Researcher: Our starting design is a 93-residue minibinder against a dATP/dGTP diphosphohydrolase N-terminal domain-containing protein from a Phycisphaerae bacterium.

Target sequence: MRQIMYATKFPELKKEAEDFCRGYFNQFEENIKTWPNEDGYHHRIAAALNACSFLREIAKRSGNTSLEQEYARKMTLYQNRRHLLLKRKRW

Starting binder: MLELLKILVRQVIKSIKDSDMPFPVKQRLIKKFLAILDELEEEDEEDGEDVEELMDKLIKEVKEAADDGDPAVKLIVKLLKIIKKLMKKIRSQ

The predicted pose of the binder on its target:
Amino acid sequence: MRQIMYATKFPELKKEAEDFCRGYFNQFEENIKTWPNEDGYHHRIAAALNACSFLREIAKRSGNTSLEQEYARKMTLYQNRRHLLLKRKRW
Amino acid sequence: MLELLKILVRQVIKSIKDSDMPFPVKQRLIKKFLAILDELEEEDEEDGEDVEELMDKLIKEVKEAADDGDPAVKLIVKLLKIIKKLMKKIRSQ
């Protein structure tokens, strides 16, 4: 199945997945502004990274390089924060 | 068509791995989703019977295995519902 035919056959389901993941990640970004540095938050960051990873992949396949790079930058930012939280857990 | 479906299944597996579910539950669920992914990559008769029933059972298992407050559960369940809808549409072609 060619990519063009795929996009035109199920645009509503692709949009549904994108809208949900975007809302999920946006809510995470608002919540993290007020989060304390609590050990349990590494799971919340991991979930948000998964939503962001989906959005990045879709942007890449759509040829939207600017959006793909924006999600990649955000993933690096929050991967580093998650790594620091997990590092404290090993103590 | 199959690419979006594969992307979604891979995201479900990763979300389960990163979730707060008990380890034995994660292992059981991940094994089932890996089997689904293998069938999708083989390009066999993925449009087989009872796919909707399989997805309904998996959604139920995720909901029963996890605390409603687990942030990963909301994402996993939503993605599974979209996977179910996508599989149904592929079969109806």

How does it sit?

Modeller: All structures and binding outcomes here are computational estimates, and none has been measured. On the binder's first helix, Leu4, Ile7, Leu8 and Gln11 gather around target Phe54. On its fourth, Leu75 meets target Phe20 and Tyr24, Leu86 and Ile90 cover target Phe10, and lysines pair with target Glu12 and Glu16.

Researcher: Does swapping M1F and I90Q into the binder impair binding?

Modeller: Yes, predicted binding is severely impaired. Binder Met1 originally grazes target Tyr6, while Ile90 rests on target Phe10. This design cannot be placed reliably, so blaming lost hydrophobic contact is only a guess.

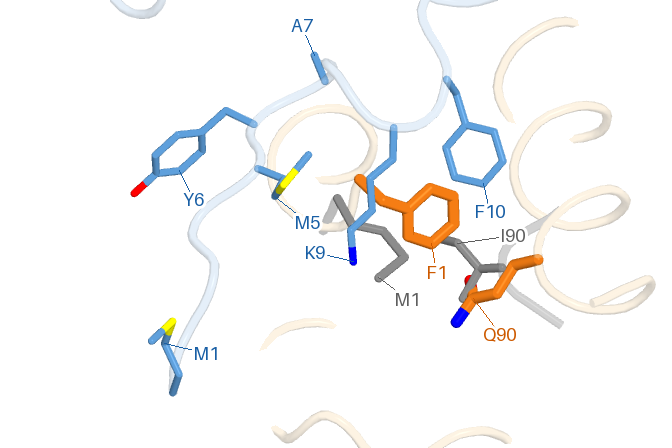
M1F and I90Q near target Tyr6 and Phe10, with old side chains gray, new ones orange and target residues blue. Dashes in these pictures mark polar contacts in a single prediction; a bond that most other predictions lack is treated as absent in the text.

Researcher: True or false: A72E with K85N binds about as well as the running best.

Modeller: False; it is predicted to bind far worse. Binder Glu72 adds hydrogen bonds to target Asn50 and the Ala47 backbone, but position 85 loses its salt bridge to target Glu16, and binder Leu75 leaves target Tyr24. Those losses may outweigh the gains.

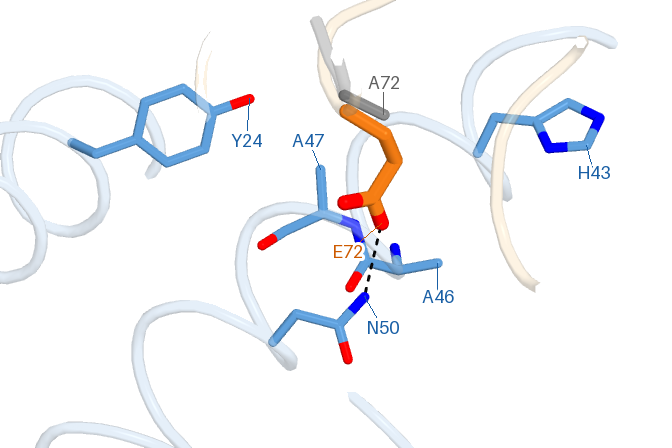
A72E beside target Tyr24, Ala47 and Asn50.

Researcher: Should we expect improvement from K78T with K85N?

Modeller: No, expect a steep decline. The original lysines pair with target Glu16, so removing their charge plausibly hurts, though there is no dependable structure to inspect.

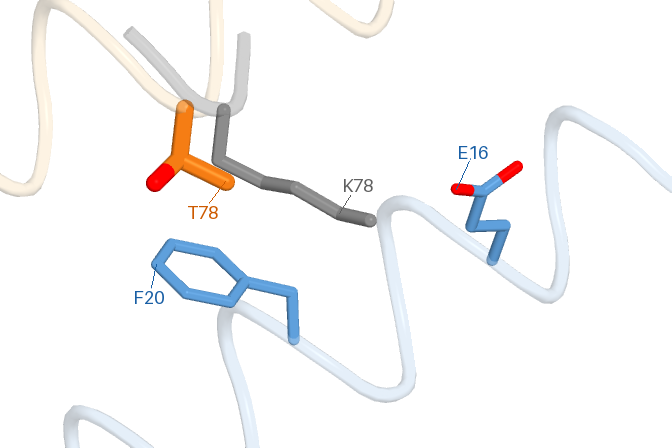
K78T beside target Glu16 and Phe20.

Researcher: Which binds more strongly, L4V with Q11M or the running best?

Modeller: The running best, by a wide predicted margin. Binder Leu4 lies against target Tyr6, Lys14 and Phe54, and binder Gln11 shares that phenylalanine. Valine might be too short, but the new contacts are uncertain.

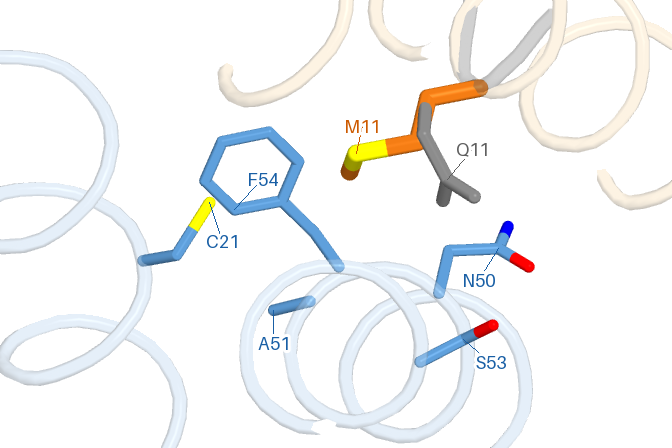
Q11M near target Asn50, Ser53 and Phe54.

Researcher: Is binding lost with L75Q and K78E?

Modeller: Yes, computed binding falls sharply, with no convincing placement. Glutamine would bring a polar group against target Phe20 and Tyr24, and glutamate could repel target Glu16, which lysine attracts. Either may be responsible.

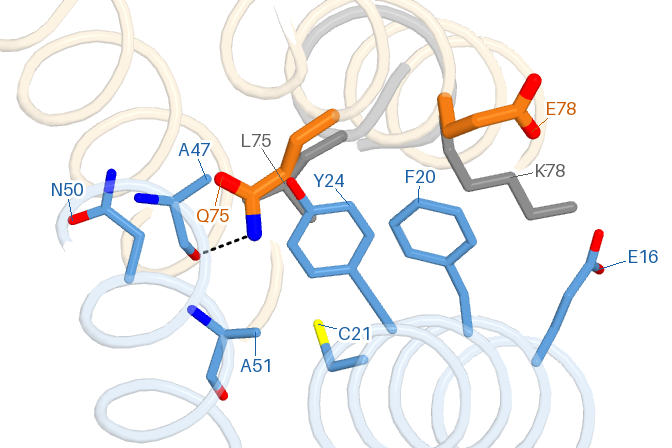
L75Q and K78E near target Glu16, Phe20 and Tyr24.

Researcher: Do L2A and L8R impair binding?

Modeller: Yes, heavily, according to the prediction. Binder Leu2 only brushes target Tyr6, whereas Leu8 sits against target Phe54. A charge in that hydrophobic cluster could be costly, although the new arrangement is unresolved.

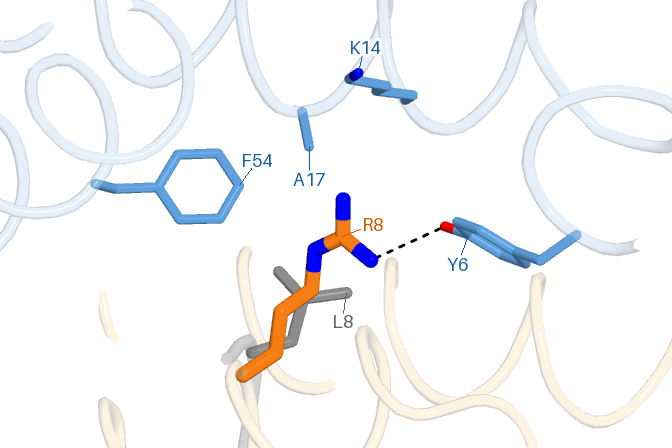
L8R near target Tyr6, Lys14 and Phe54.

Researcher: Suppose I claim that Q11R with L86A roughly matches the running best.

Modeller: False; it is predicted to bind better, and becomes the running best. Binder position 11 trades contact with target Phe54 for hydrogen bonds to target Asn50 and Ser53, which suit arginine's long reach and donor groups. That may offset the smaller Ala86 giving up most of leucine's contact with target Phe10 and Leu13, though neither swap is tested alone.

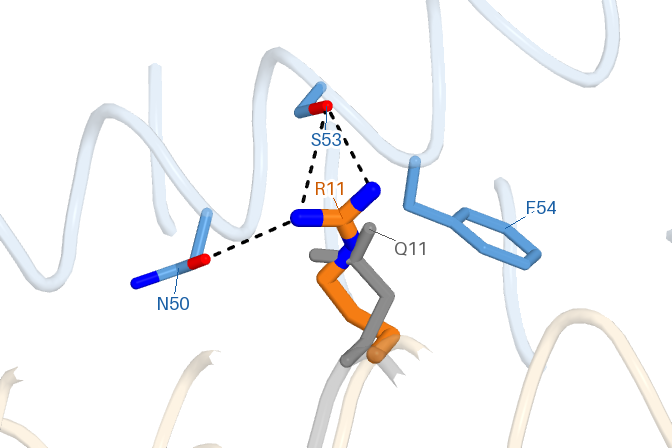
Q11R beside target Asn50, Ser53 and Phe54.

Researcher: If we add I7L and V77A, should the binder improve?

Modeller: No, expect a large drop. Binder Leu7 keeps target Phe54 and Glu57 but exchanges Arg61 for Ile58, and binder Ile82 loses target Leu13. Position 77 has no lasting target contact either way. These modest shifts don't explain so large a decline.

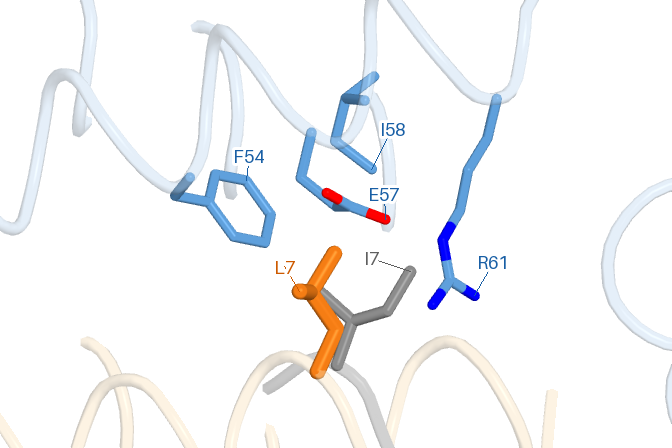
I7L among target Phe54, Glu57, Ile58 and Arg61.

Researcher: Rank K85W with R91Y against the running best.

Modeller: The running best is predicted to be much stronger. Tryptophan cannot reproduce lysine's salt bridge to target Glu16, a possible cause, while binder Arg91 has no consistent target partner to lose. No trustworthy complex emerges.

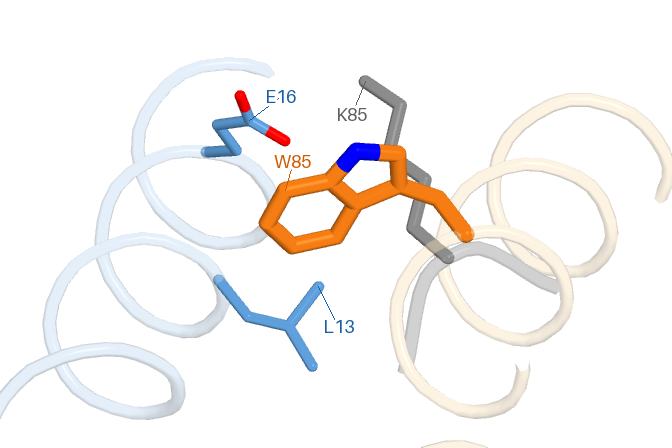
K85W beside target Leu13 and Glu16.

Researcher: Do we lose binding with L4H and I7F?

Modeller: Yes, modelled binding drops steeply. Binder Leu4 and Ile7 flank target Phe54, where polar histidine or bulky phenylalanine may fit poorly. Where the new rings would sit is unclear.

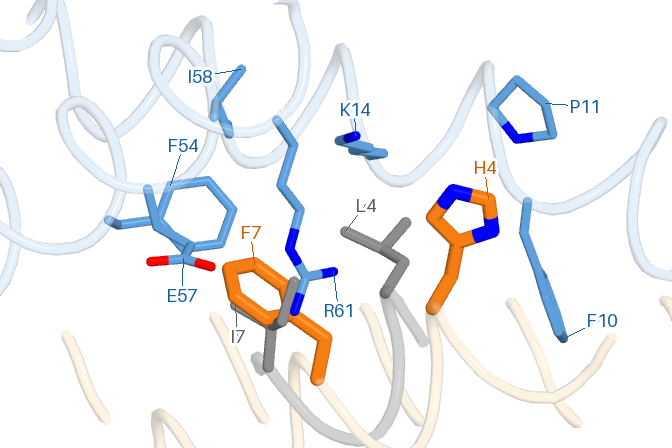
L4H and I7F near target Lys14, Phe54 and Arg61.

Researcher: Does A72L with K89Q weaken binding?

Modeller: Yes, it is predicted to be far weaker. Position 89 keeps touching target Lys9. Binder Leu72 presses on target Ala47, but binder Leu75 loses target Tyr24 and Ala51, and binder Asp18 loses target Ala46. As with A72E, a larger residue may push its neighbours away.

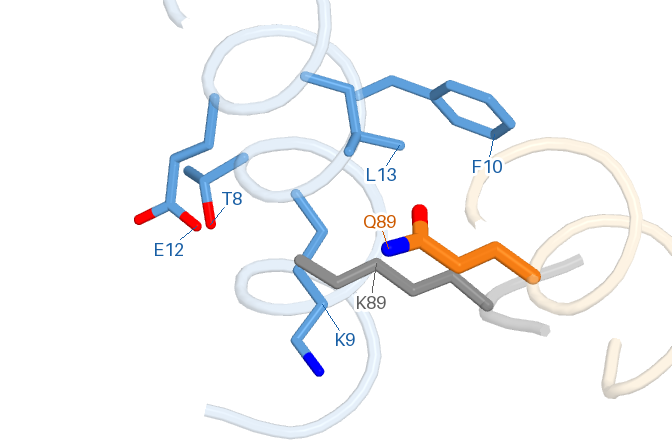
K89Q near target Lys9, Phe10 and Glu12.

Researcher: True or false: D20M with Q93S leaves binding about equal.

Modeller: False; predicted binding improves, and both swaps carry forward. Binder Met20 touches target His43, as aspartate does, and Ser93 only skims target Lys9. Elsewhere, binder Pro71 gains target Ala47 and binder Ile90 regains target Phe10, so the benefit may be indirect.

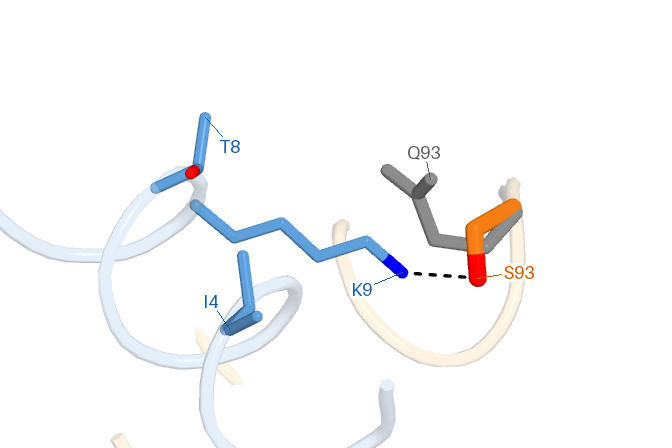
Q93S near target Ile4, Thr8 and Lys9.

Researcher: Would L75M with A86I be expected to help?

Modeller: No, expect a decline. Binder Met75 exchanges target Asn50 for Tyr24, and position 86 moves from target Phe10 to Leu13. The contacts just gained by binder Pro71 and Ile90 disappear, perhaps reflecting a poorer seating of the fourth helix.

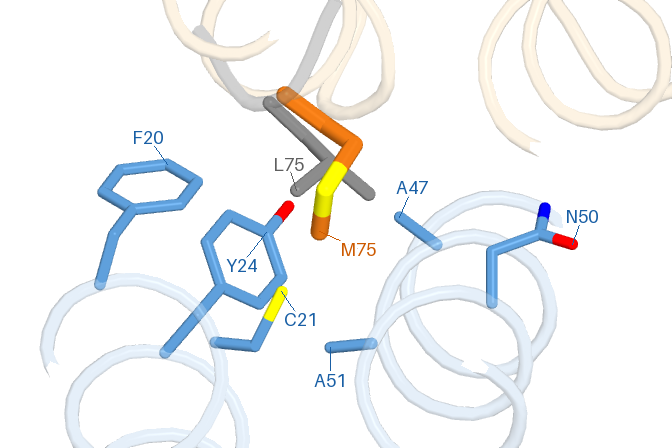
L75M among target Phe20, Tyr24, Asn50 and Ala51.

Researcher: Which is stronger, L2D with E3P or the running best?

Modeller: The new design appears stronger in the prediction and becomes the running best. Unlike leucine, binder Asp2 hydrogen-bonds to target Thr8 and the Lys9 backbone. Pro3 gives up glutamate's salt bridge to target Arg61 but rests on target Tyr6, which also gains a hydrogen bond from the binder's Leu4 backbone. Binder Arg10 now pairs with target Glu57. Together, the swaps seem to fasten the binder's tip to the target loop.

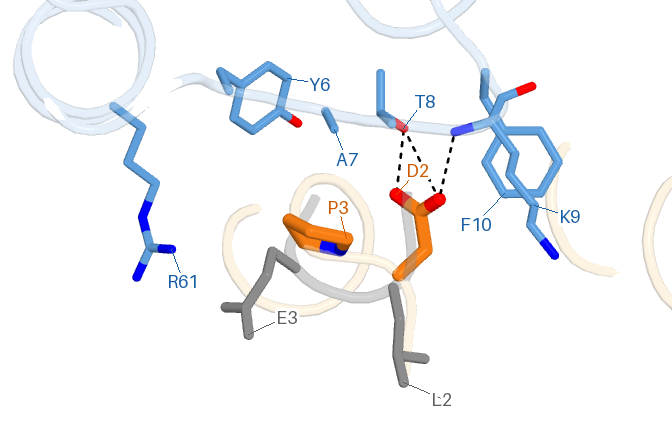
L2D and E3P near target Tyr6, Thr8, Lys9 and Arg61.

Researcher: Is binding lost with R11K and K74I?

Modeller: No, predicted binding is about the same, and the running best stays. Binder Lys11 keeps the hydrogen bond to target Ser53 and replaces the one to target Asn50 with a salt bridge to Glu57. Position 74 goes from grazing target Phe20 to leaning on Tyr24. The changes may balance out.

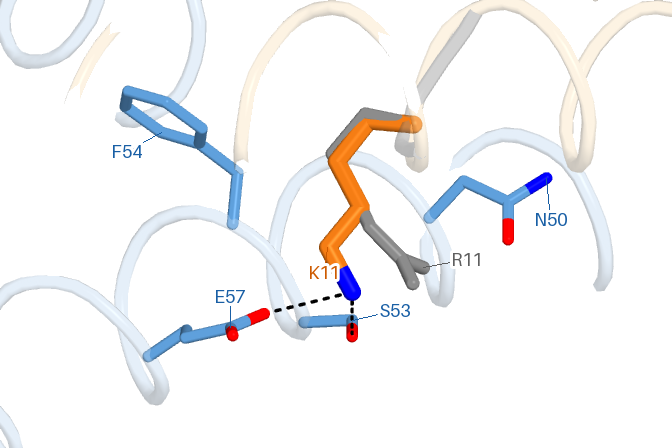
R11K beside target Asn50, Ser53 and Glu57.

Researcher: Do D2T and P71Y impair binding?

Modeller: Yes, computed binding weakens. Binder Thr2 loses aspartate's hold on target Thr8 and Lys9, and neighbouring contacts with target Tyr6 go too. Binder Tyr71 keeps its backbone hydrogen bond to target Tyr24 but loses target His43 and Ala47. Either swap could account for the decline.

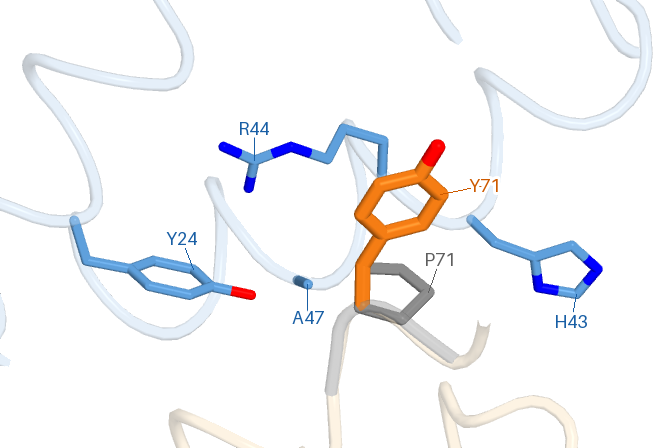
P71Y near target Tyr24, His43, Arg44 and Ala47.

Researcher: Which design is best overall?

Modeller: The one carrying L2D, E3P, Q11R, D20M, L86A and Q93S. It is predicted to bind far better than the start, with a confidently modelled interface.

Its sequence: MDPLLKILVRRVIKSIKDSMMPFPVKQRLIKKFLAILDELEEEDEEDGEDVEELMDKLIKEVKEAADDGDPAVKLIVKLLKIIKKAMKKIRSS

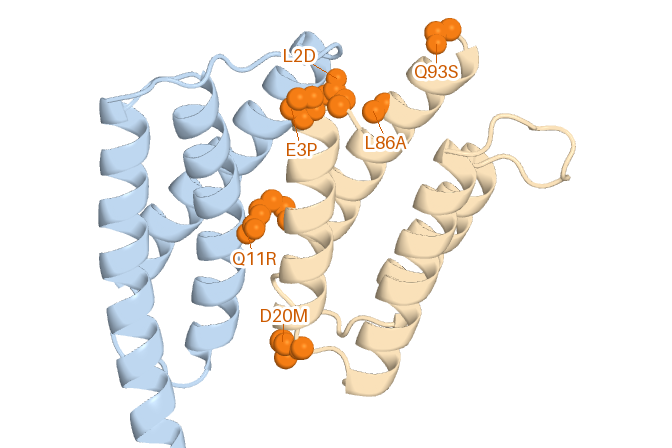
The final complex, with the target pale blue, the binder pale orange and side chains that differ from the start as orange spheres.

Researcher: What does this target want from a binder?

Modeller: The predictions favor aliphatic side chains on its hydrophobic patches: binder Leu4, Ile7 and Leu8 around target Phe54, Leu75 on target Phe20, Ile82 on target Leu13, and Ile90 on target Phe10. They also favor lysines at binder positions 78 and 85 opposite target Glu16, and a long, positive hydrogen-bond donor at 11 reaching target Ser53. At the edges, they prefer binder Asp2 with Pro3 along the target's Tyr6 to Phe10 loop, and binder Pro71 against target Ala47.

Because the swaps come in pairs, each preference is an inference. With that caution, the predictions argue against enlarging binder Ala72, removing the charges facing target Glu16, or putting polar groups into the hydrophobic patches, where even designs with conservative swaps fare worse.